# Fitting antibody loops to a charged helical surface

How does an antibody grip a surface where oily side chains lie among charged ones? This site on a DUF1851 domain-containing protein combines an acidic helix, hydrophobic residues and nearby lysine and arginine. Covering it displaces water, so buried polar groups need new partners.

Target sequence: MFYRDLFQVFGPDPLYKEEEGIAILREQYGIEAPEQIFKQIYCGLSNNSEFQTLYGHLNLKSLKWDLVRLKTAEFTKFGRNATYPDYMLEISEDFNACGSKFCIDAREEVANHWLKFGTWAEPPMFIERSLIIPGESGLHLMEGHTILGTLLGAIKYKFVQLADTHELYIASQK

Starting antibody Fv: VH: QITLKESGPTLVKPTQTLTLTCTVSGFSLTKYSVHWIRQPPGKALEWLGVIYVRGKTKYNAAFMSRLTITKDNSKNQVVLTMNNMDPVDTATYYCARLSEYDPGRTYWGQGTLVTVSS VL: DIQMTQSPSSLSASVGDRVTITCKASQDIEDELAWYQQKPGKAPKLLIYDADTRQTGVPDRFSGSGYGTDFTFTISSLQPEDIATYFCQQYDRYPWTFGQGTKLEIK

This is the structural model for those sequences.
């Protein structure tokens, strides 16, 4: 089961087949991943054209997912290893003259989480760059451009008391 | 192949409005921001402004009263408009794909010299 | 605005010489500094970013160092093709600002 095959499982409206499709991946194909990866990446982005282009070649059974924590300073250079670095830059600059928690997010519960804990509620998802770009090292941001942009904005403009470390998912070769 | 190319008038009279078009190829304006930067003859480069992927703009305060940057994503064009041109605005104007979060992936247009004189 | 003060404004050196150019920021910019090469009639070419990281394809004779306000650009062994103007740029905050440049000539 490759990433490009996920459309066969979830079809054009993946939300209607989320539980069924995830069960097929786990039970029929033996795919192992955190629940958030199944829901947000394998299901939610199963037919996304850019994900198919970038990750379609990945064998999902051969991927290992780890949830880890890194210090705040380690995130500042991940922008160069993202699909949409300028989107993250634009998000981070929304805080330059922020007067309200809704600069963080229009959804109050998301904004309040940042204010209370100094970090994201759901971690961003990275992959080892060597798996998508031959000869490259380091981590590539797959998903979470908005929340990483928010973190980078918080580092620069200091609108929230940041946690010392932040969670991330990393995909690597088993 | 990533390219940016500036086009527009090379001679403008004082008080006129300058309009320059940056045509991009090899990348999408829905994914990357574009900056305008100018260089007066024999002088340092001056950053003019940026248009982001969602269309938000930021301008250098020294120019913001007369500067507008717009874009058309479907035409791959970014447009600089500068009102009330003066001879001190004589410069080579560049559009560029630059990012503080991806500083190693920079692409500059060849530039276009705009002369402001009677 | 952050002023970038570059020294020297011009420099004449022989092939094989070590060349050093300095750039001082009026405020702390951490490592958010780039060095560019510009030849006559051409757009700037990025050589160094994040103060000390060489751009892909840039020869290892080019190097940068510094943090905060004081930055140094070095060519370890000058080559004939290195005739150009060199300038620094900060990208810590808008407006982005540039050094006035150092014109490098070969004796």
């Amino acid at each position: 089961m490759f990433y490009r095959d996920l459309f066969q499982v979830f079809g054009p409206d993946p939300l209607y087949k989320e539980e069924e499709g995830i069960a097929i991946l786990r039970e029929q194909y033996g795919i192992e991943a955190p629940e958030q990866i199944f829901k947000q990446i394998y299901c939610g982005l199963s037919n996304n054209s850019e994900f198919q282009t970038l990750y379609g070649h990945l064998n999902l059974k051969s991927l290992k997912w780890d949830l880890v924590r890194l210090k705040t300073a380690e995130f500042t250079k991940f922008g160069r290893n993202a699909t949409y670095p300028d989107y993250m830059l634009e998000i981070s600059e929304d805080f330059n003259a922020c007067g309200s928690k809704f600069c963080i997010d229009a959804r109050e519960e998301v904004a309040n989480h940042w204010l209370k804990f100094g970090t994201w509620a759901e971690p961003p998802m990275f992959i080892e760059r060597s798996l998508i770009i031959p000869g490259e090292s380091g981590l590539h941001l797959m998903e979470g451009h908005t929340i990483l942009g928010t973190l980078l904005g918080a580092i620069k403009y200091k609108f929230v008391q940041l946690a010392d470390t932040h969670e991330l998912y990393i995909a690597s070769q088993k | 192949q990533i390219t940016l190319k500036e086009s527009g008038p090379t001679l403008v009279k004082p008080t006129q409005t300058l309009t320059l078009t940056c045509t991009v190829s090899g990348f999408s304006l829905t994914k990357y921001s574009v900056h305008w930067i100018r260089q007066p003859p024999g002088k340092a480069l001056e950053w003019l402004g940026v248009i982001y992927v969602r269309g938000k703009t930021k301008y250098n305060a020294a120019f913001m009263s007369r500067l507008t940057i717009t874009k058309d994503n479907s035409k791959n064009q970014v447009v600089l408009t500068m009102n009330n041109m003066d001879p001190v605005d004589t410069a080579t104007y560049y559009c560029a794909r630059l990012s503080e979060y991806d500083p190693g992936r920079t692409y500059w247009g060849q530039g276009t010299l705009v002369t402001v004189s009677s | 605005d952050i002023q970038m003060t570059q020294s020297p404004s011009s420099l004449s050196a022989s092939v094989g010489d070590r060349v050093t150019i300095t750039c001082k920021a009026s405020q702390d910019i951490e490592d958010e500094l780039a060095w560019y090469q510009q030849k006559p009639g051409k757009a700037p070419k990025l050589l160094i970013y994040d103060a000390d990281t060489r751009q892909t394809g840039v020869p290892d004779r080019f190097s940068g160092s510094g943090y905060g306000t004081d930055f140094t650009f070095t060519i370890s062994s000058l080559q004939p093709e290195d005739i150009a103007t060199y300038f620094c740029q900060q990208y810590d905050r808008y407006p982005w600002t540039f050094g006035q440049g150092t014109k490098l000539e070969i004796k």

All structures and binding outcomes here are computed, and none is measured. H: and L: mark the heavy and light chains, numbered sequentially along each; unprefixed residues belong to the target. Each step modifies the working design, the best so far, and only improvements carry forward.

## 1. H:R54Q

What does glutamine do at H:R54, a CDR-H2 residue that rests against Y87 and forms salt bridges with E90 and D94?

Prediction: Binding is expected to change little. Glutamine loses both bridges but keeps the packing and a backbone hydrogen bond to E90, suggesting that the charge is dispensable.

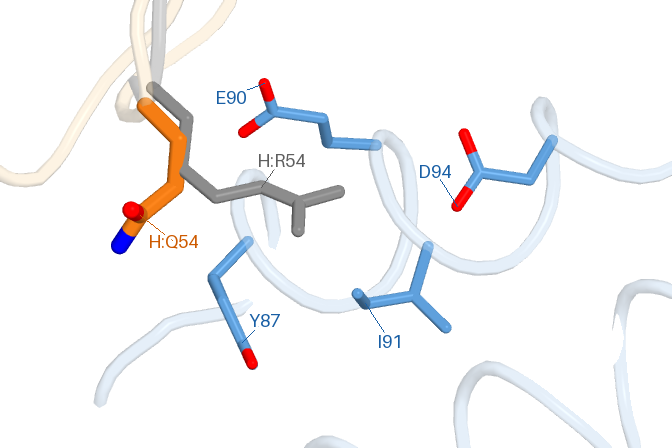
H:R54Q beside Y87, E90 and D94, with the old side chain gray, the new one orange and target residues blue. Here and below, any dashes link polar atoms that lie close in one sampled model; the text goes by what most predictions agree on, which may be fewer bonds.

## 2. H:Y32T + H:V53A

H:Y32 grazes D86, while H:V53 meets Y87 and makes a backbone hydrogen bond to E90. What if both shrink?

Prediction: The pair scores far below the working design. No reliable binding geometry emerges, so contacts cannot explain the loss.

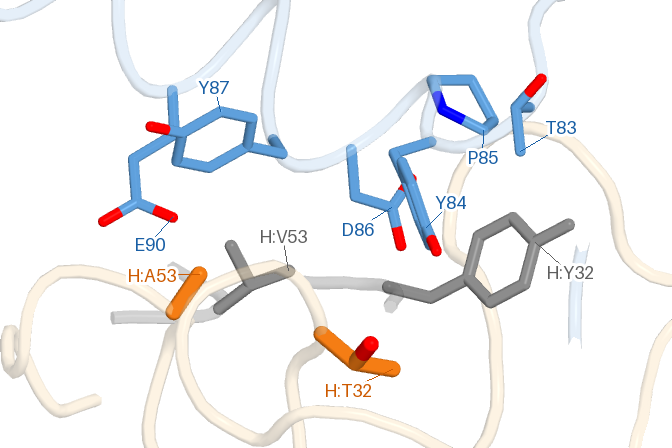
H:Y32T and H:V53A near P85, D86, Y87 and E90.

## 3. H:V53R + L:R93Y

H:V53 lies against Y87, and L:R93 in CDR-L3 only brushes K156. How do arginine and tyrosine fare in their respective places?

Prediction: The calculation strongly disfavors them and cannot place the antibody with confidence. Arginine may crowd the valine's space, but this step cannot separate the substitutions.

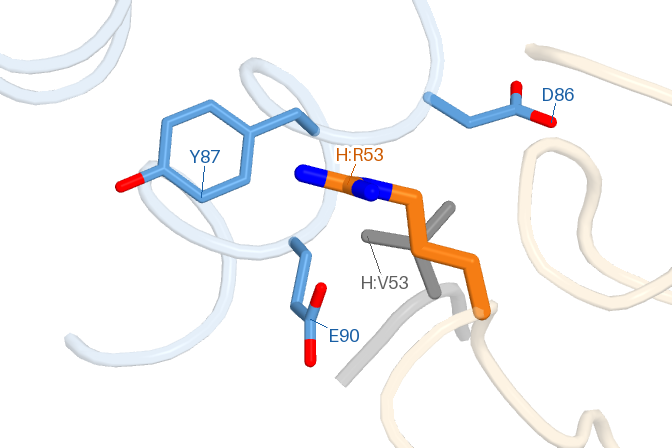
H:V53R alongside D86, Y87 and E90.

## 4. H:Y101F + L:D92F

In CDR-H3, H:Y101 nestles among G79, M88, L89 and L152 and hydrogen-bonds to S92. L:D92 makes a backbone hydrogen bond to K156. What happens with phenylalanine at both positions?

Prediction: The modelled interface improves, and both substitutions carry forward. H:F101 keeps its hydrophobic neighbors and now packs against S92, while L:F92 retains the backbone bond. Burying one less hydroxyl may help, though neither substitution can take sole credit.

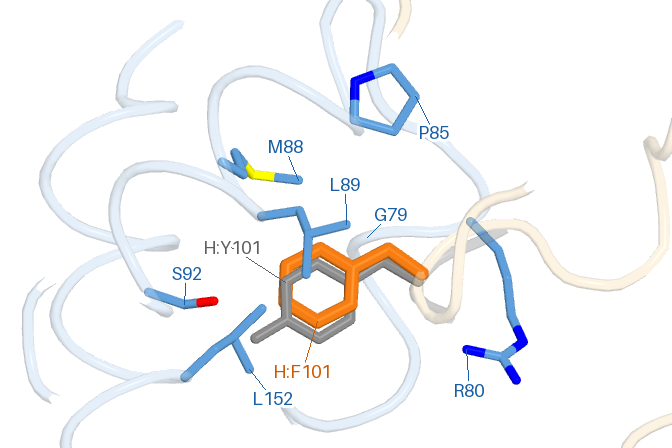
H:Y101F among G79, M88, L89, S92 and L152.

## 5. H:E100T

H:E100 touches L89 and pairs with K156, but also sits near the like-charged E93. What does neutral threonine change?

Prediction: It scores about level with the working design, so glutamate stays. Threonine still touches L89; losing an attraction and a repulsion together may roughly cancel.

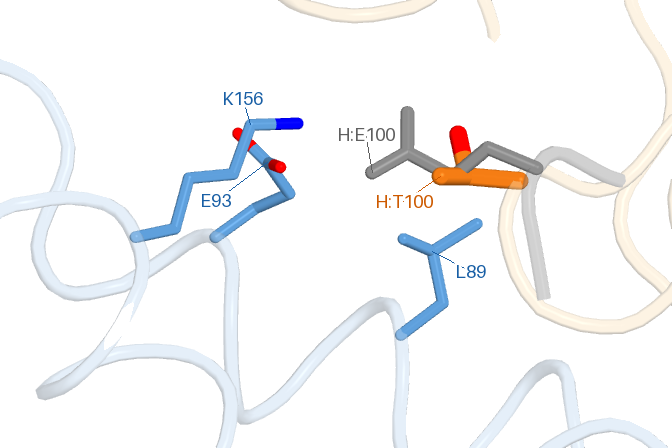
H:E100T with L89, E93 and K156.

## 6. H:F101W

H:F101 occupies the pocket lined by M88, L89 and L152, its backbone bonded to that of R80. How does a larger ring compare?

Prediction: Tryptophan is predicted to weaken binding. It reaches the same pocket residues, but H:P103 loses contact with R80 and L:D31 loses its salt bridge to K77. The extra bulk may shift the surrounding loops.

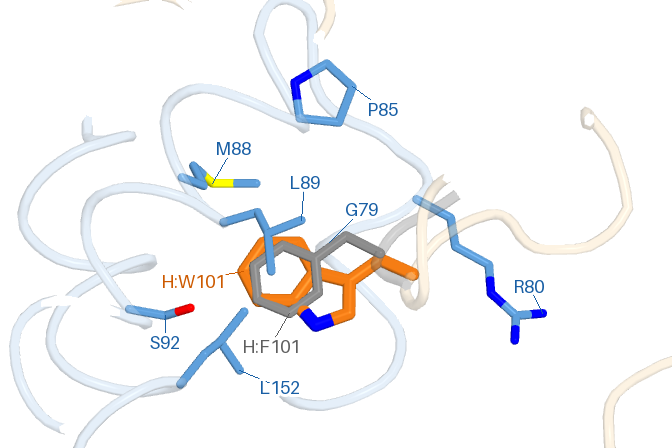
H:F101W amid R80, M88, L89 and L152.

## 7. H:K58H

In the working design, H:K58 lies against E93. What follows from putting histidine there?

Prediction: The modelled interface is about as good, and lysine remains. Histidine trades the E93 contact for a hydrogen bond to N96, apparently an even exchange.

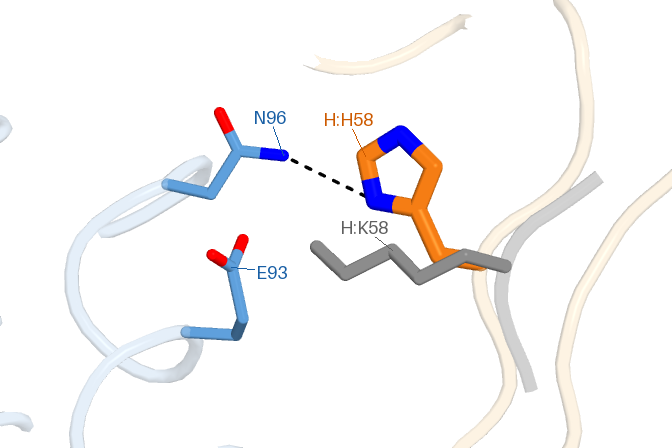
H:K58H next to E93 and N96.

## 8. H:E100K + L:Y94K

H:E100 bridges to K156 close to E93, which L:Y94 also touches. How does this mixed patch respond to two lysines?

Prediction: They are expected to hurt badly, and no dependable complex forms in the model. Repulsion from K156 or lost tyrosine packing could outweigh any attraction to E93.

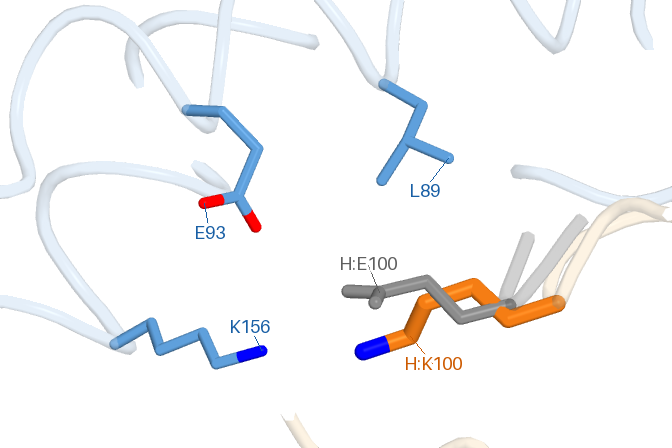
H:E100K near L89, E93 and K156.

## 9. H:F101W + H:T106I

H:F101 sits against M88, L89 and L152, whereas H:T106 has no lasting target contact. What if they change together?

Prediction: This combination scores below the working design. Tryptophan occupies the pocket and L:R93 gains contact with K156, but isoleucine finds no steady partner. Given step 6, tryptophan is the likelier cause.

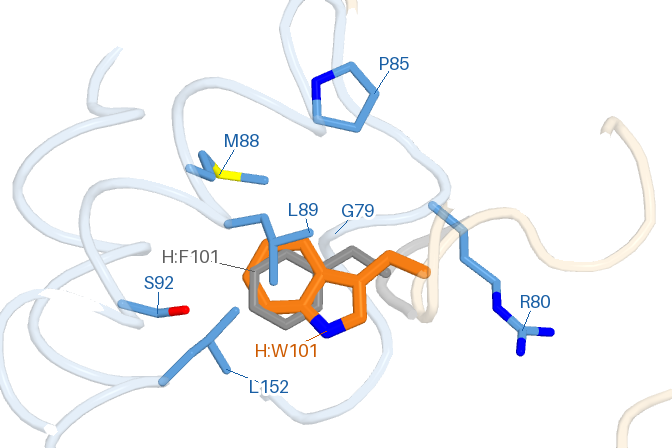
H:F101W with G79, M88, L89 and L152.

## 10. H:Y32N + H:R54Y

H:Y32 skims P85 and D86; H:R54 contacts Y87 and pairs with E90. What comes of removing one aromatic ring and adding another?

Prediction: Binding is predicted to weaken sharply, with no trustworthy pose to inspect. H:R54 tolerates losing its charge in step 1, so suspicion falls on the new ring's shape or the loss of H:Y32.

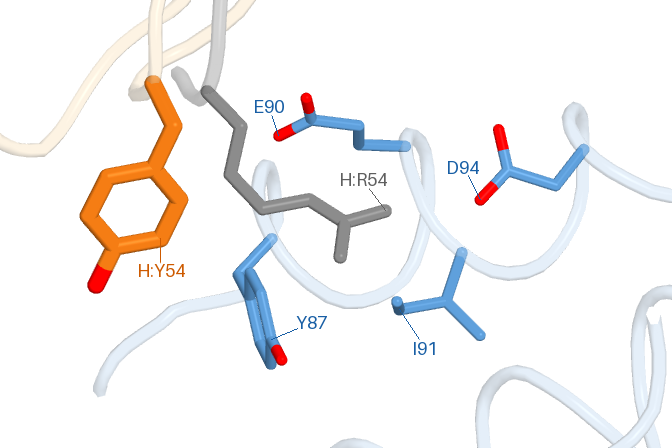
H:R54Y beside Y87, E90, I91 and D94.

## 11. H:F101W + L:F92D

H:F101 fills the pocket, and L:F92 has a backbone bond to K156. How does tryptophan behave with the original light-chain aspartate restored?

Prediction: The pair is disfavored by the calculation. Both positions keep their contacts, but those of H:Y52 with E93 and L:D31 with K77 disappear. An oversized ring again fits the result.

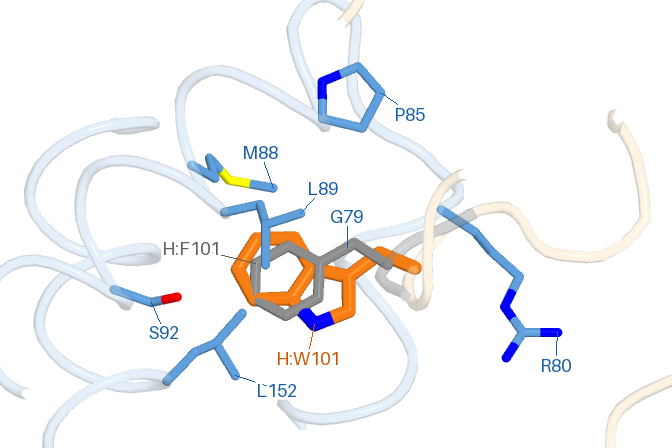
H:F101W surrounded by M88, L89, S92 and L152.

## 12. H:Y52F + H:D102H

H:Y52 lies across L89, E90 and E93, while H:D102 only just reaches R80. What is the effect of dropping the hydroxyl and swapping the acid for histidine?

Prediction: The substitutions are expected to help, and both join the working design. H:F52 keeps L89 and E90, while H:H102 and H:F101 gain contact with P85. Added packing and less negative charge near the acidic helix are plausible reasons, though each substitution's share is unknown.

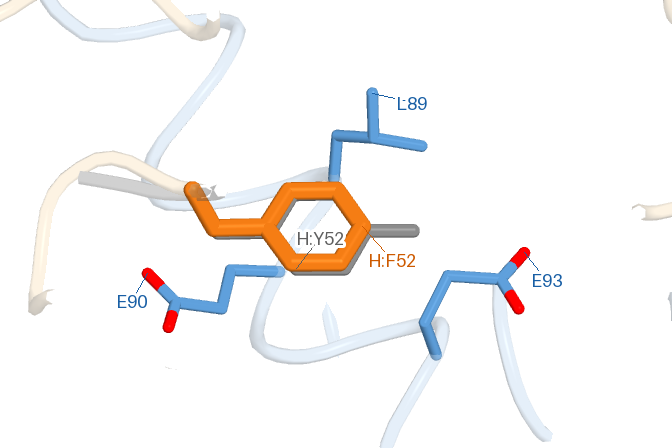
H:Y52F against L89, E90 and E93.

## 13. H:Y32W

H:Y32 in CDR-H1 makes only glancing contact with P85 and D86. What does tryptophan do here?

Prediction: The modelled interface deteriorates. Tryptophan packs against P85 and H:S33 gains a hydrogen bond to D86, so the contacts do not explain the decline.

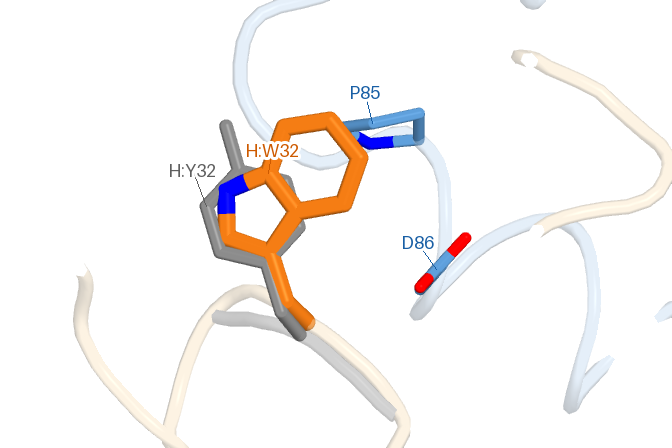
H:Y32W beside P85 and D86.

## 14. H:K31Y + H:E100W

H:K31 pairs with E50 and touches Y84; H:E100 pairs with K156 and touches L89. What if both become aromatic?

Prediction: The variant scores far below the working design. The rings retain the Y84 and L89 contacts, but both salt bridges vanish, as do backbone hydrogen bonds linking H:V53 and H:K56 to E90. The added bulk may disturb how CDR-H2 sits.

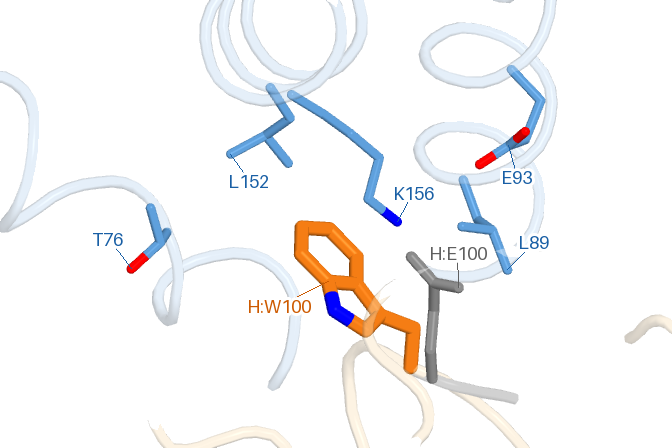
H:E100W among T76, L89, E93, L152 and K156.

## 15. H:E100I

Besides meeting L89 and K156, H:E100 now has a backbone hydrogen bond to R80. How does isoleucine compare?

Prediction: It is predicted to weaken binding, and only the L89 contact survives. Threonine also gives up the salt bridge in step 5 with little effect, so the cost may lie in isoleucine's larger, nonpolar side chain or the lost R80 bond.

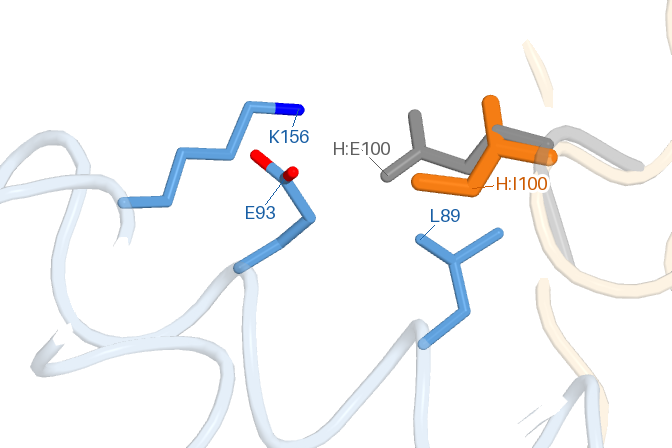
H:E100I alongside L89, E93 and K156.

## 16. H:V53Y + H:S99R

H:V53 now rests on D86, to which H:S99 hydrogen-bonds. What happens when both grow?

Prediction: The pair is heavily disfavored by the calculation, which settles on no convincing arrangement. Crowding around D86 is a possible cause.

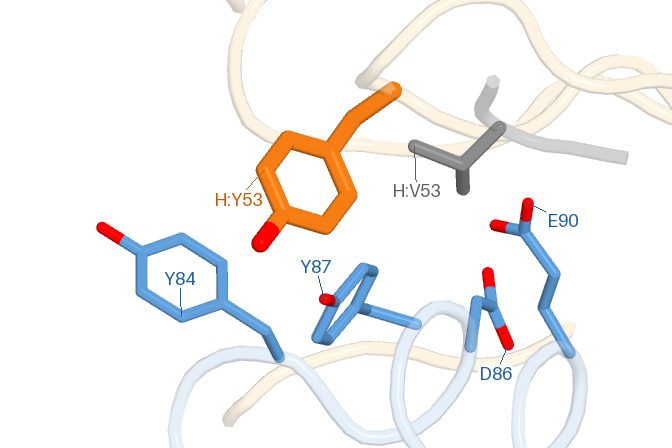
H:V53Y near Y84, D86, Y87 and E90.

## 17. L:R93Y

L:R93 now touches Y157 and sits close to the like-charged K156. What does tyrosine do on its own?

Prediction: It is predicted to strengthen binding and is kept. The ring lies against K156, probably replacing repulsion with useful packing. This points to H:V53R as the problem in step 3, although the working design has since changed.

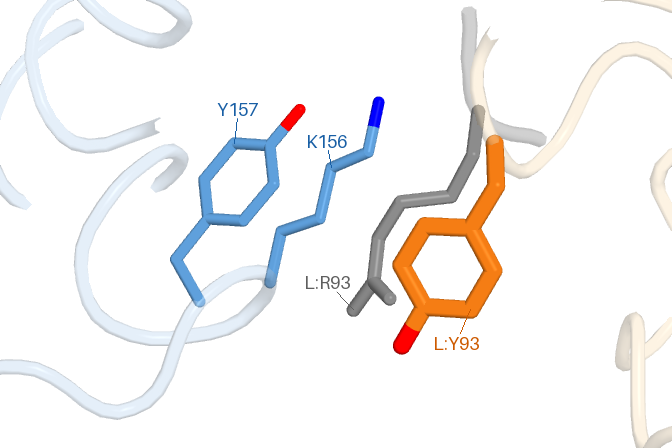
L:R93Y beside K156 and Y157.

## The resulting design

The best design carries H:Y52F + H:Y101F + H:D102H + L:D92F + L:R93Y. It scores far above the start in the calculation, with a confidently modelled interface.

Final sequence: VH: QITLKESGPTLVKPTQTLTLTCTVSGFSLTKYSVHWIRQPPGKALEWLGVIFVRGKTKYNAAFMSRLTITKDNSKNQVVLTMNNMDPVDTATYYCARLSEFHPGRTYWGQGTLVTVSS VL: DIQMTQSPSSLSASVGDRVTITCKASQDIEDELAWYQQKPGKAPKLLIYDADTRQTGVPDRFSGSGYGTDFTFTISSLQPEDIATYFCQQYFYYPWTFGQGTKLEIK

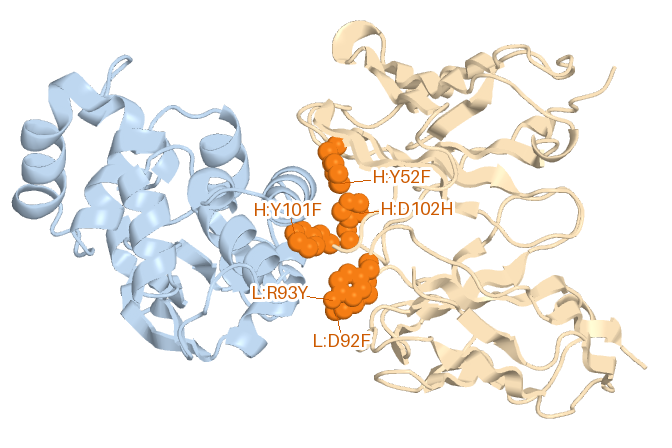
The whole final complex, with the target pale blue, the antibody pale orange and the changed side chains as orange spheres.

## What this target wants

The predictions favor a hydrophobic center with matched charges around it. Phenylalanine at H:101 fits among M88, L89 and L152, supported by H:F52 on L89 and E90 and H:H102 on P85 and D86. All three arrive in paired substitutions, so their individual gains are uncertain.

In the final model, H:R54, H:K56 and H:K58 face the acidic E90, E93 and D94, although H:54 tolerates glutamine and H:58 histidine. H:K31 pairs with E50, and light-chain acids meet K77 and R80. Beside K156, the calculation favors tyrosine over arginine at L:93 and accepts glutamate or threonine at H:100.

The predictions argue against tryptophan at H:101 or H:32 and isoleucine at H:100. With less certainty, because the evidence comes from pairs, they also discourage lysine or tryptophan at H:100, shrinking H:Y32, and replacing the compact H:V53 or H:S99.